# A nanobody series against a staphylococcal carboxymuconolactone decarboxylase family protein

The nanobody covered a mostly helical surface of its target, a Staphylococcus carboxymuconolactone decarboxylase family protein, centred on one helix and spreading onto neighbouring helices and loops. All structures and effects on binding were computed, not measured.

Target sequence: MTLIKLSELGETPYQQLLGHNEQLLQSWTTLAQTIEQNLHLQPKVVEEIRRMLAHQSGCSYCKSKGKPEGSKAQFNPKELTAIGFTEVYMTMGTNIPDYLFQELYKVMTDEEIIMLIAYIQFTECQQKFGALVQLEATD

Starting nanobody sequence: QLQLVESGGGLVQAGGSLRLSCTASGSSNPVGWFRQGPGKEREFVAYIAGRFDLTYYADSVKGRFTISRDNAKNTLYLQMNSLKSEDTAVYYCAAKNPAPLGSIVWGKGTRVTVSS

Computed backbone of the complex, before any changes:
């Protein structure tokens, strides 16, 4: 049961939550698009990571597309490294071993690493926001 | 409350082998090994991540140590081969804290002593 009434602005429940302030909705959406457009990862990897983070988040709306369903055979070494980094982050938080950045640098540039981290952080931020207000699953 | 119990430490001669075990009580599985040598800070040894069993090793142990797990027994293993005197340390396992950001659960440790 969502703790805040949804606004009439936006096409999804999440957008309608943000739509209580139109500038917030617009700026949030623009940032999300910028991150996804510059992420340099195939959509299958991006969605795998989103589902991993959602499954831990406590946000029912964010989990509504289901669990991560990929198999190891579907992903190349760069993609496996991105997924592995995400999982270690989900387990260890900011205590992530420095060694993991050595693994990232074997397959990614500075820009790709920064965009991956931005995606993970922004996605978690979004999911915590949904969890905080108990945004209900739809779709 | 999550508790981790390490075992398998002991005295071994250089070149020998040991197998460490870490069993978790509770719902979280252990995921990594760290160690602390005399007068040193705790350092990373090995980590096993995810349902894909992606493994990570510190350079100092790569090729000699193997991390593995048995999910049915809720147990993490560290097979240590070709042991060197530099491997002398208290070995700690680590597990996921259910809360996000920054908290990991440590075991009490098991001592490994490698003699020349």

Numbering is sequential along each chain and follows no antibody scheme. Each mutant was made from the running best, initially the starting nanobody.

## Phe52Ile + Ser103His

Binder Phe52 lay against target Gly70, Ser71, Lys72, Phe75, Leu80 and Ile83, whereas binder Ser103 had no steady partner. The variant was predicted to bind far worse. No reliable pose emerged. Isoleucine may have filled the ring's pocket poorly, but the two changes were not separated.

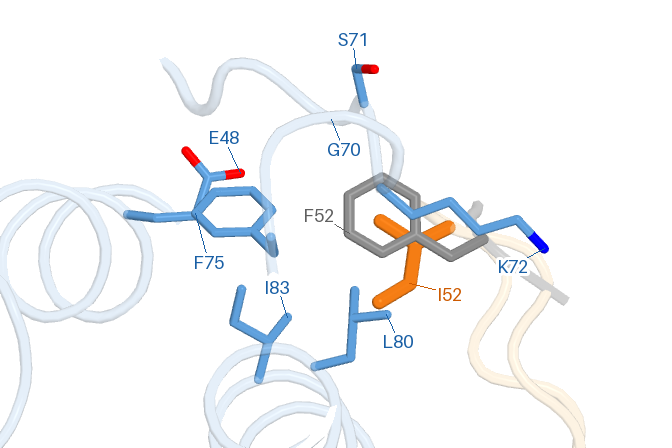
Phe52Ile, with the old side chain gray, the new one orange and target residues, including Phe75, Leu80 and Ile83, blue. Each close-up shows one of several predicted models, with close polar atoms joined by dashes; a bond that most other predictions lack is treated as absent in the text.

## Tyr56Phe

Binder Tyr56 rested on target Leu100 and Glu103. Taken on its own, Tyr56Phe appeared to disfavor predicted binding. The mutant could not be placed confidently. Only a hydroxyl had been removed, which suggested that a polar tip suited the surroundings of Glu103.

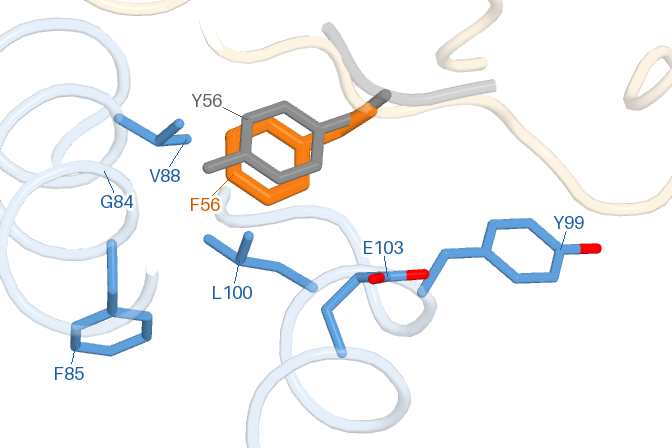
Tyr56Phe beside target Tyr99, Leu100 and Glu103.

## Lys96Leu + Ile104Leu

Binder Lys96 touched target Thr91, and binder Ile104 touched target Met92. In the model, the pair rendered the nanobody far less sticky toward the target. There was no trustworthy pose to inspect. Losing the lysine's charged tip was a plausible cost, though neither change was tested alone.

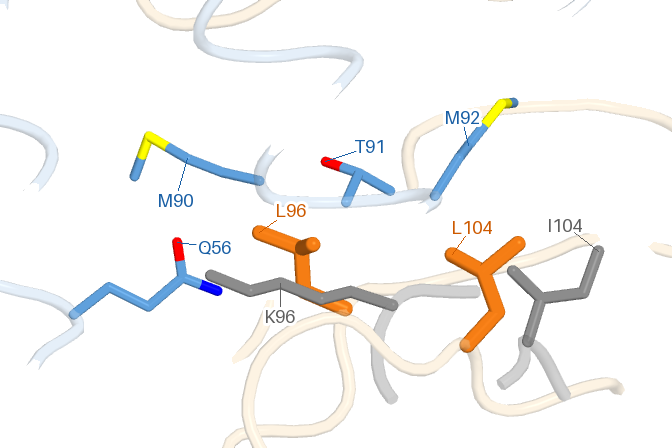
Lys96Leu + Ile104Leu near target Gln56, Met90, Thr91 and Met92.

## Leu101Trp

Binder Leu101 only grazed target Lys128. Leu101Trp made predicted binding stronger and was carried forward. The tryptophan packed against target Ser57, Glu124 and Lys128 and hydrogen-bonded to the Ser57 backbone. Its broad ring and NH donor probably engaged a surface that leucine could hardly reach.

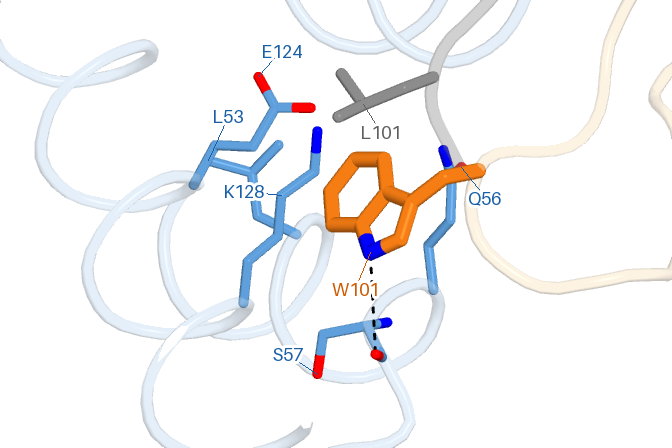
Leu101Trp near target Ser57, Glu124 and Lys128, with the old binder laid onto the new pose.

## Phe52Tyr + Trp101Gln

Binder Phe52 occupied the pocket around target Phe75, while binder Trp101 spanned target Ser57, Glu124 and Lys128. This variant was predicted to bind far worse than the running best. Its pose was uncertain. A hydroxyl in the pocket, the loss of the indole, or both could have been responsible.

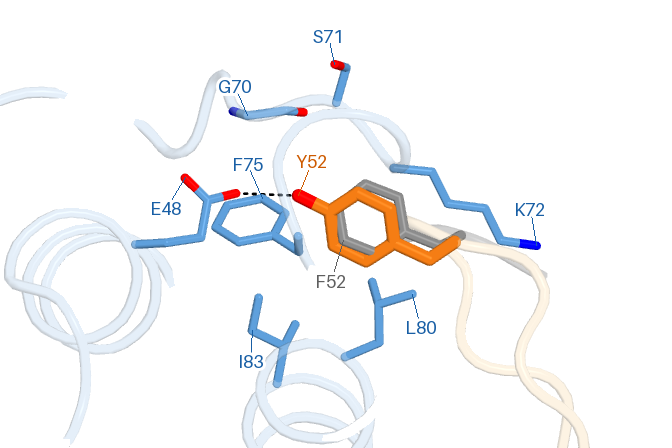
Phe52Tyr among target Lys72, Phe75, Leu80 and Ile83.

## Gly50Ser + Thr55Ile

Binder Gly50 hydrogen-bonded through its backbone to target Glu87; binder Thr55 made no lasting contact. Together, the changes appeared to favor modelled binding, and both joined the running best.

Ser50 kept the backbone bond and added a side-chain bond to Glu87, while Ile55 stayed unengaged. Binder Ala49 and Arg51 lost packing against Glu87, as did binder Tyr56 against target Val88. The added bond might explain the gain, but the serine's contribution was not isolated.

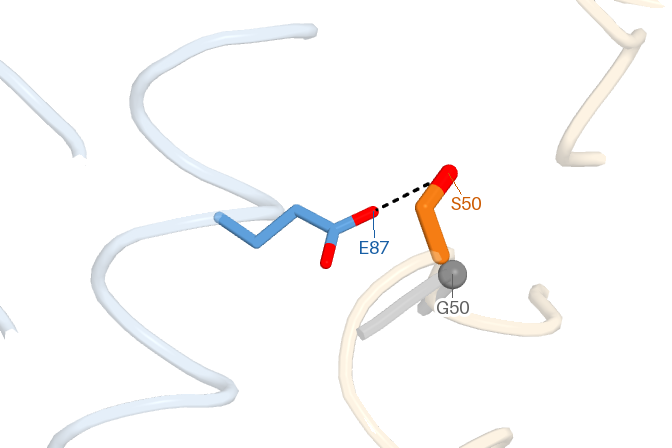
Gly50Ser beside target Glu87.

## Trp101Gly

Binder Trp101 now contacted target Ser57, Glu124, Gln127 and Lys128, with a hydrogen bond to Glu124. Trp101Gly left the modelled nanobody less sticky. Glycine held no steady contact, and neighbouring Pro100 lost target Ser57, suggesting that the indole had anchored this stretch of binder loop.

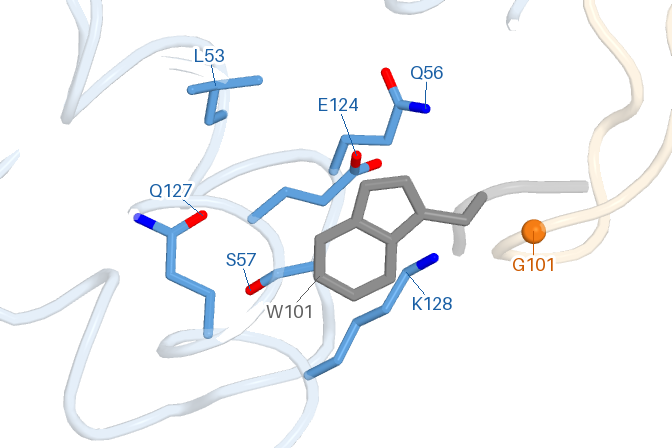
Trp101Gly facing target Ser57, Glu124, Gln127 and Lys128.

## Trp101Pro

The same tryptophan, bridging target Ser57 and the Glu124 helix, was changed to proline. This made predicted binding weaker. Pro101 merely brushed target Gln56. Binder Leu54 and Pro100 lost contacts, although binder Tyr47 and Tyr57 gained others. Proline's small ring presumably could not span the site.

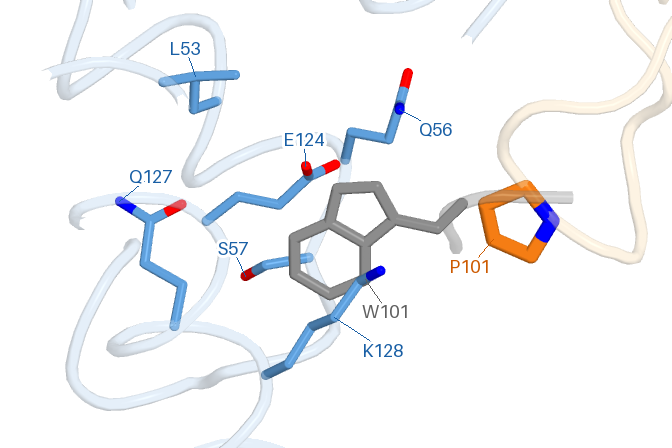
Trp101Pro near target Gln56, Ser57 and Glu124.

## Phe52Leu

Binder Phe52 sat between the target's Gly70–Phe75 stretch and its Leu80 and Ile83. The Phe52Leu variant was predicted to bind worse. Leucine retained only Ser71 and Ile83, and new packing by binder Tyr47 and Ala49 did not compensate. The pocket seemed to need an aromatic ring's breadth as well as hydrophobicity.

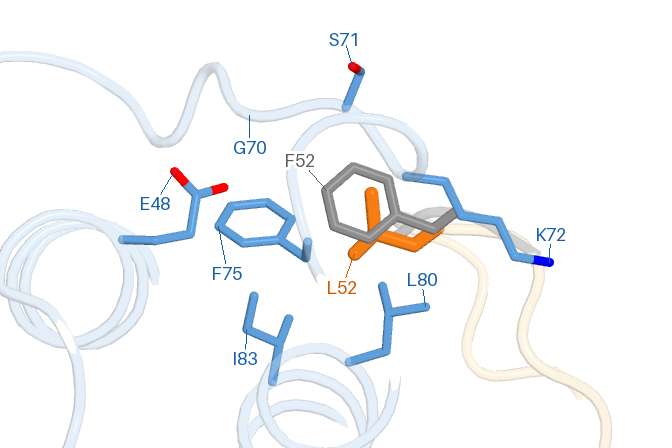
Phe52Leu among target Ser71, Phe75, Leu80 and Ile83.

## Ile104Pro

Binder Ile104 leaned on target Thr91 and Met92. By itself, Ile104Pro appeared to favor computed binding, and it was kept. Pro104 touched only Met92, but binder Trp101 extended onto target Gly58 and Ala131, while binder Ser50 lost its side-chain bond to target Glu87. Proline restricts the backbone and may have shaped the loop so that the tryptophan seated more fully.

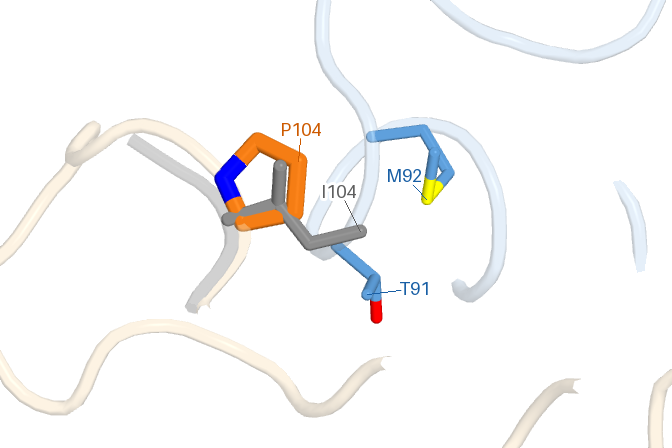
Ile104Pro beside target Thr91 and Met92.

## Ala49Leu

Binder Ala49 scarcely reached target Glu87. Ala49Leu left the nanobody about as sticky in the prediction and was not kept. Leucine packed against target Gly84 and Glu87, binder Ser50 regained its side-chain bond, and binder Arg51 met target Met52. The extra contacts did not explain the flat result.

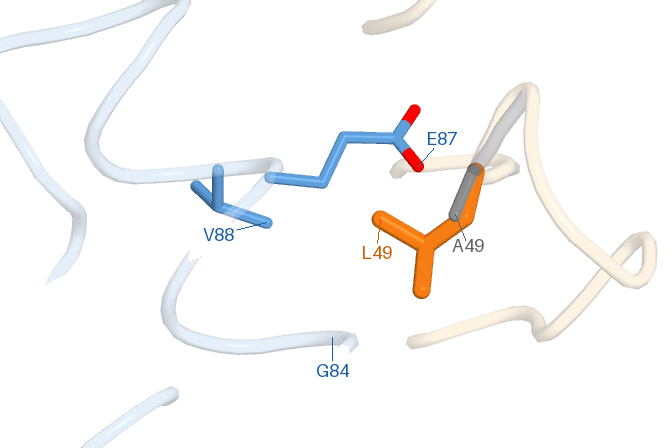
Ala49Leu against target Gly84, Glu87 and Val88.

## Phe52Tyr

Binder Phe52 still filled the pocket lined by target Phe75, Leu80 and Ile83. Phe52Tyr made predicted binding weaker. Tyrosine preserved the packing and hydrogen-bonded to target Glu48 and the Gly70 backbone. Among other shifts, binder Arg51 lost its own bond to Gly70, and binder Trp101 lost target Gly58. The hydroxyl may have competed with the arginine, or cost more to strip of water than its bonds repaid.

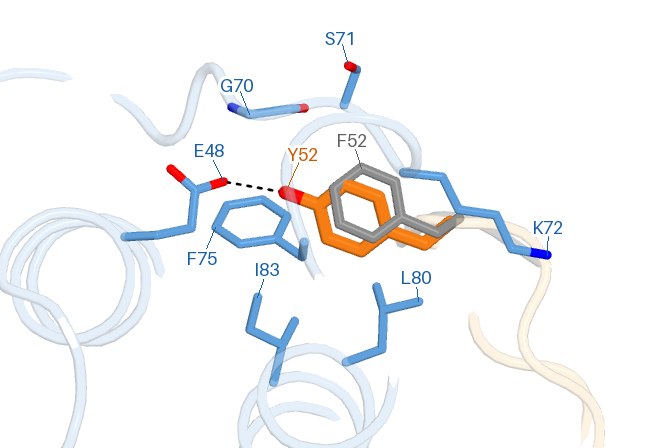
Phe52Tyr near target Glu48, Gly70 and Phe75.

## Arg51His

Binder Arg51 formed a salt bridge with target Glu48, touched Pro68 and hydrogen-bonded to Gly70 and Glu87. The Arg51His variant was predicted to bind about as well, so arginine stayed. Histidine hydrogen-bonded to Glu48, kept the backbone bond to Glu87 and packed against target Met52, Pro68 and Ile83. That packing perhaps offset the lost salt bridge and Gly70 bond.

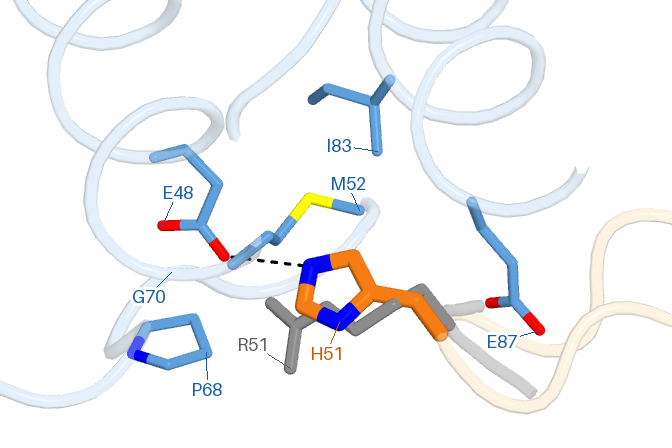
Arg51His among target Glu48, Met52, Pro68 and Ile83.

## Trp101Pro with Pro104 in place

Binder Trp101 by now covered target Ser57, Gly58, Glu124, Gln127, Lys128 and Ala131. Here too, Trp101Pro appeared to disfavor modelled binding. Proline reached only target Gln56, and binder Lys96 and Pro100 lost packing. A new backbone bond between binder Gly102 and target Met90 apparently could not replace the indole.

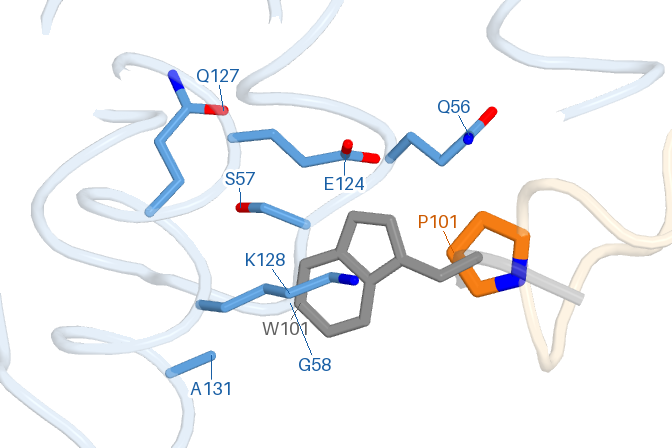
Trp101Pro facing target Gln56, Gly58, Glu124 and Ala131.

## Tyr47Glu + Ala49Leu

Binder Tyr47 lay on target Val88 and Thr91, hydrogen-bonding to the latter, and binder Ala49 skimmed target Glu87. The pair rendered the nanobody less sticky in the model.

Glu47 exchanged the tyrosine's contacts for a hydrogen bond to target Tyr99, while Leu49 touched target Gly84, Glu87 and Val88. Binder Trp101 also lost some packing. Since Ala49Leu alone had been about neutral, the likelier cause was putting a charge where a ring had covered a largely nonpolar patch.

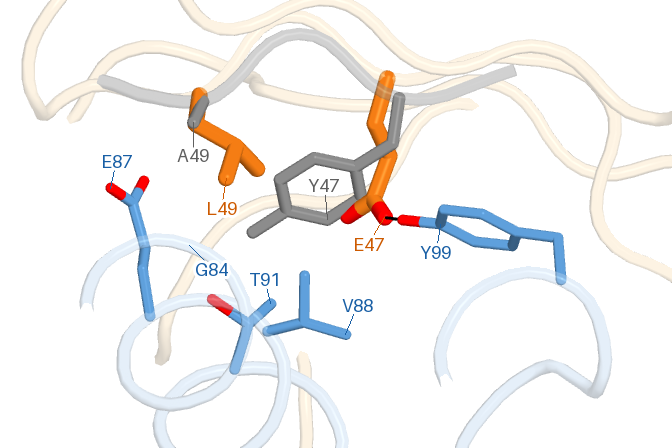
Tyr47Glu + Ala49Leu near target Glu87, Val88, Thr91 and Tyr99.

## Ser50Asn + Trp101Pro

Binder Ser50 held a backbone bond to target Glu87, and binder Trp101 lay between the target's Ser57 loop and Glu124 helix. These changes made predicted binding weaker. Asn50 preserved the bond, whereas Pro101 touched only target Gln56 and binder Pro100 lost target Ser57 and Gly58. The result resembled Trp101Pro alone, so the proline probably sufficed to explain it.

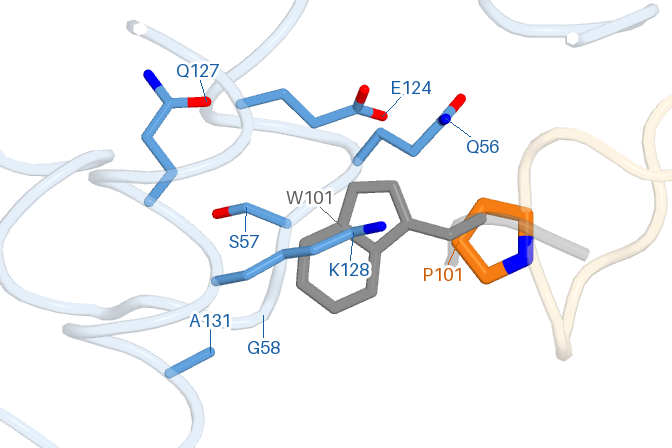
Trp101Pro beside target Gln56, Ser57, Gly58 and Lys128.

## Gly50Ser + Thr55Ile + Leu101Trp + Ile104Pro

The overall best carried these four changes. It had a confidently modelled interface and was predicted to bind far better than the start.

Final sequence: QLQLVESGGGLVQAGGSLRLSCTASGSSNPVGWFRQGPGKEREFVAYIASRFDLIYYADSVKGRFTISRDNAKNTLYLQMNSLKSEDTAVYYCAAKNPAPWGSPVWGKGTRVTVSS

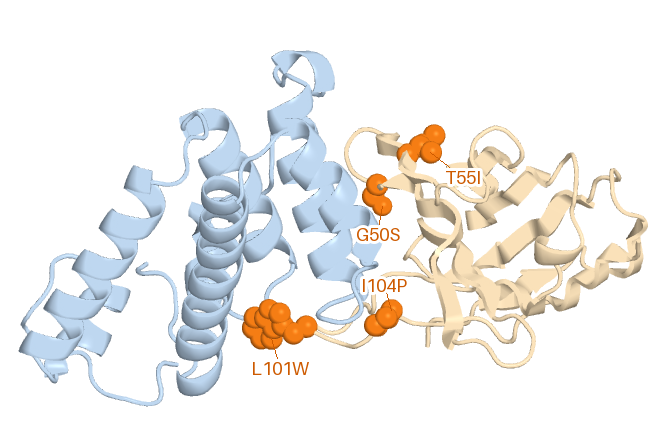
The final complex, with the target pale blue, the binder pale orange and side chains differing from the start as orange spheres.

## What the target wants from a binder

The predictions favored two aromatic anchors on the binder: phenylalanine at 52, in the pocket around target Phe75, Leu80 and Ile83, and tryptophan at 101, between target Ser57 and the Glu124 helix. They also favored tyrosines at 47, against target Val88 and Thr91, and at 56, beside target Glu103, with proline at 104 next to target Met92. Binder Ser50 and Ile55 were supported only as a pair. Position 51 accepted arginine or histidine, both partners for target Glu48, and position 49 accepted alanine or leucine.

The predictions argued against leucine or tyrosine at 52, small residues at 101, removing the hydroxyl at 56, Lys96Leu + Ile104Leu together and, probably, glutamate at 47. Additional contacts alone did not ensure better predicted binding.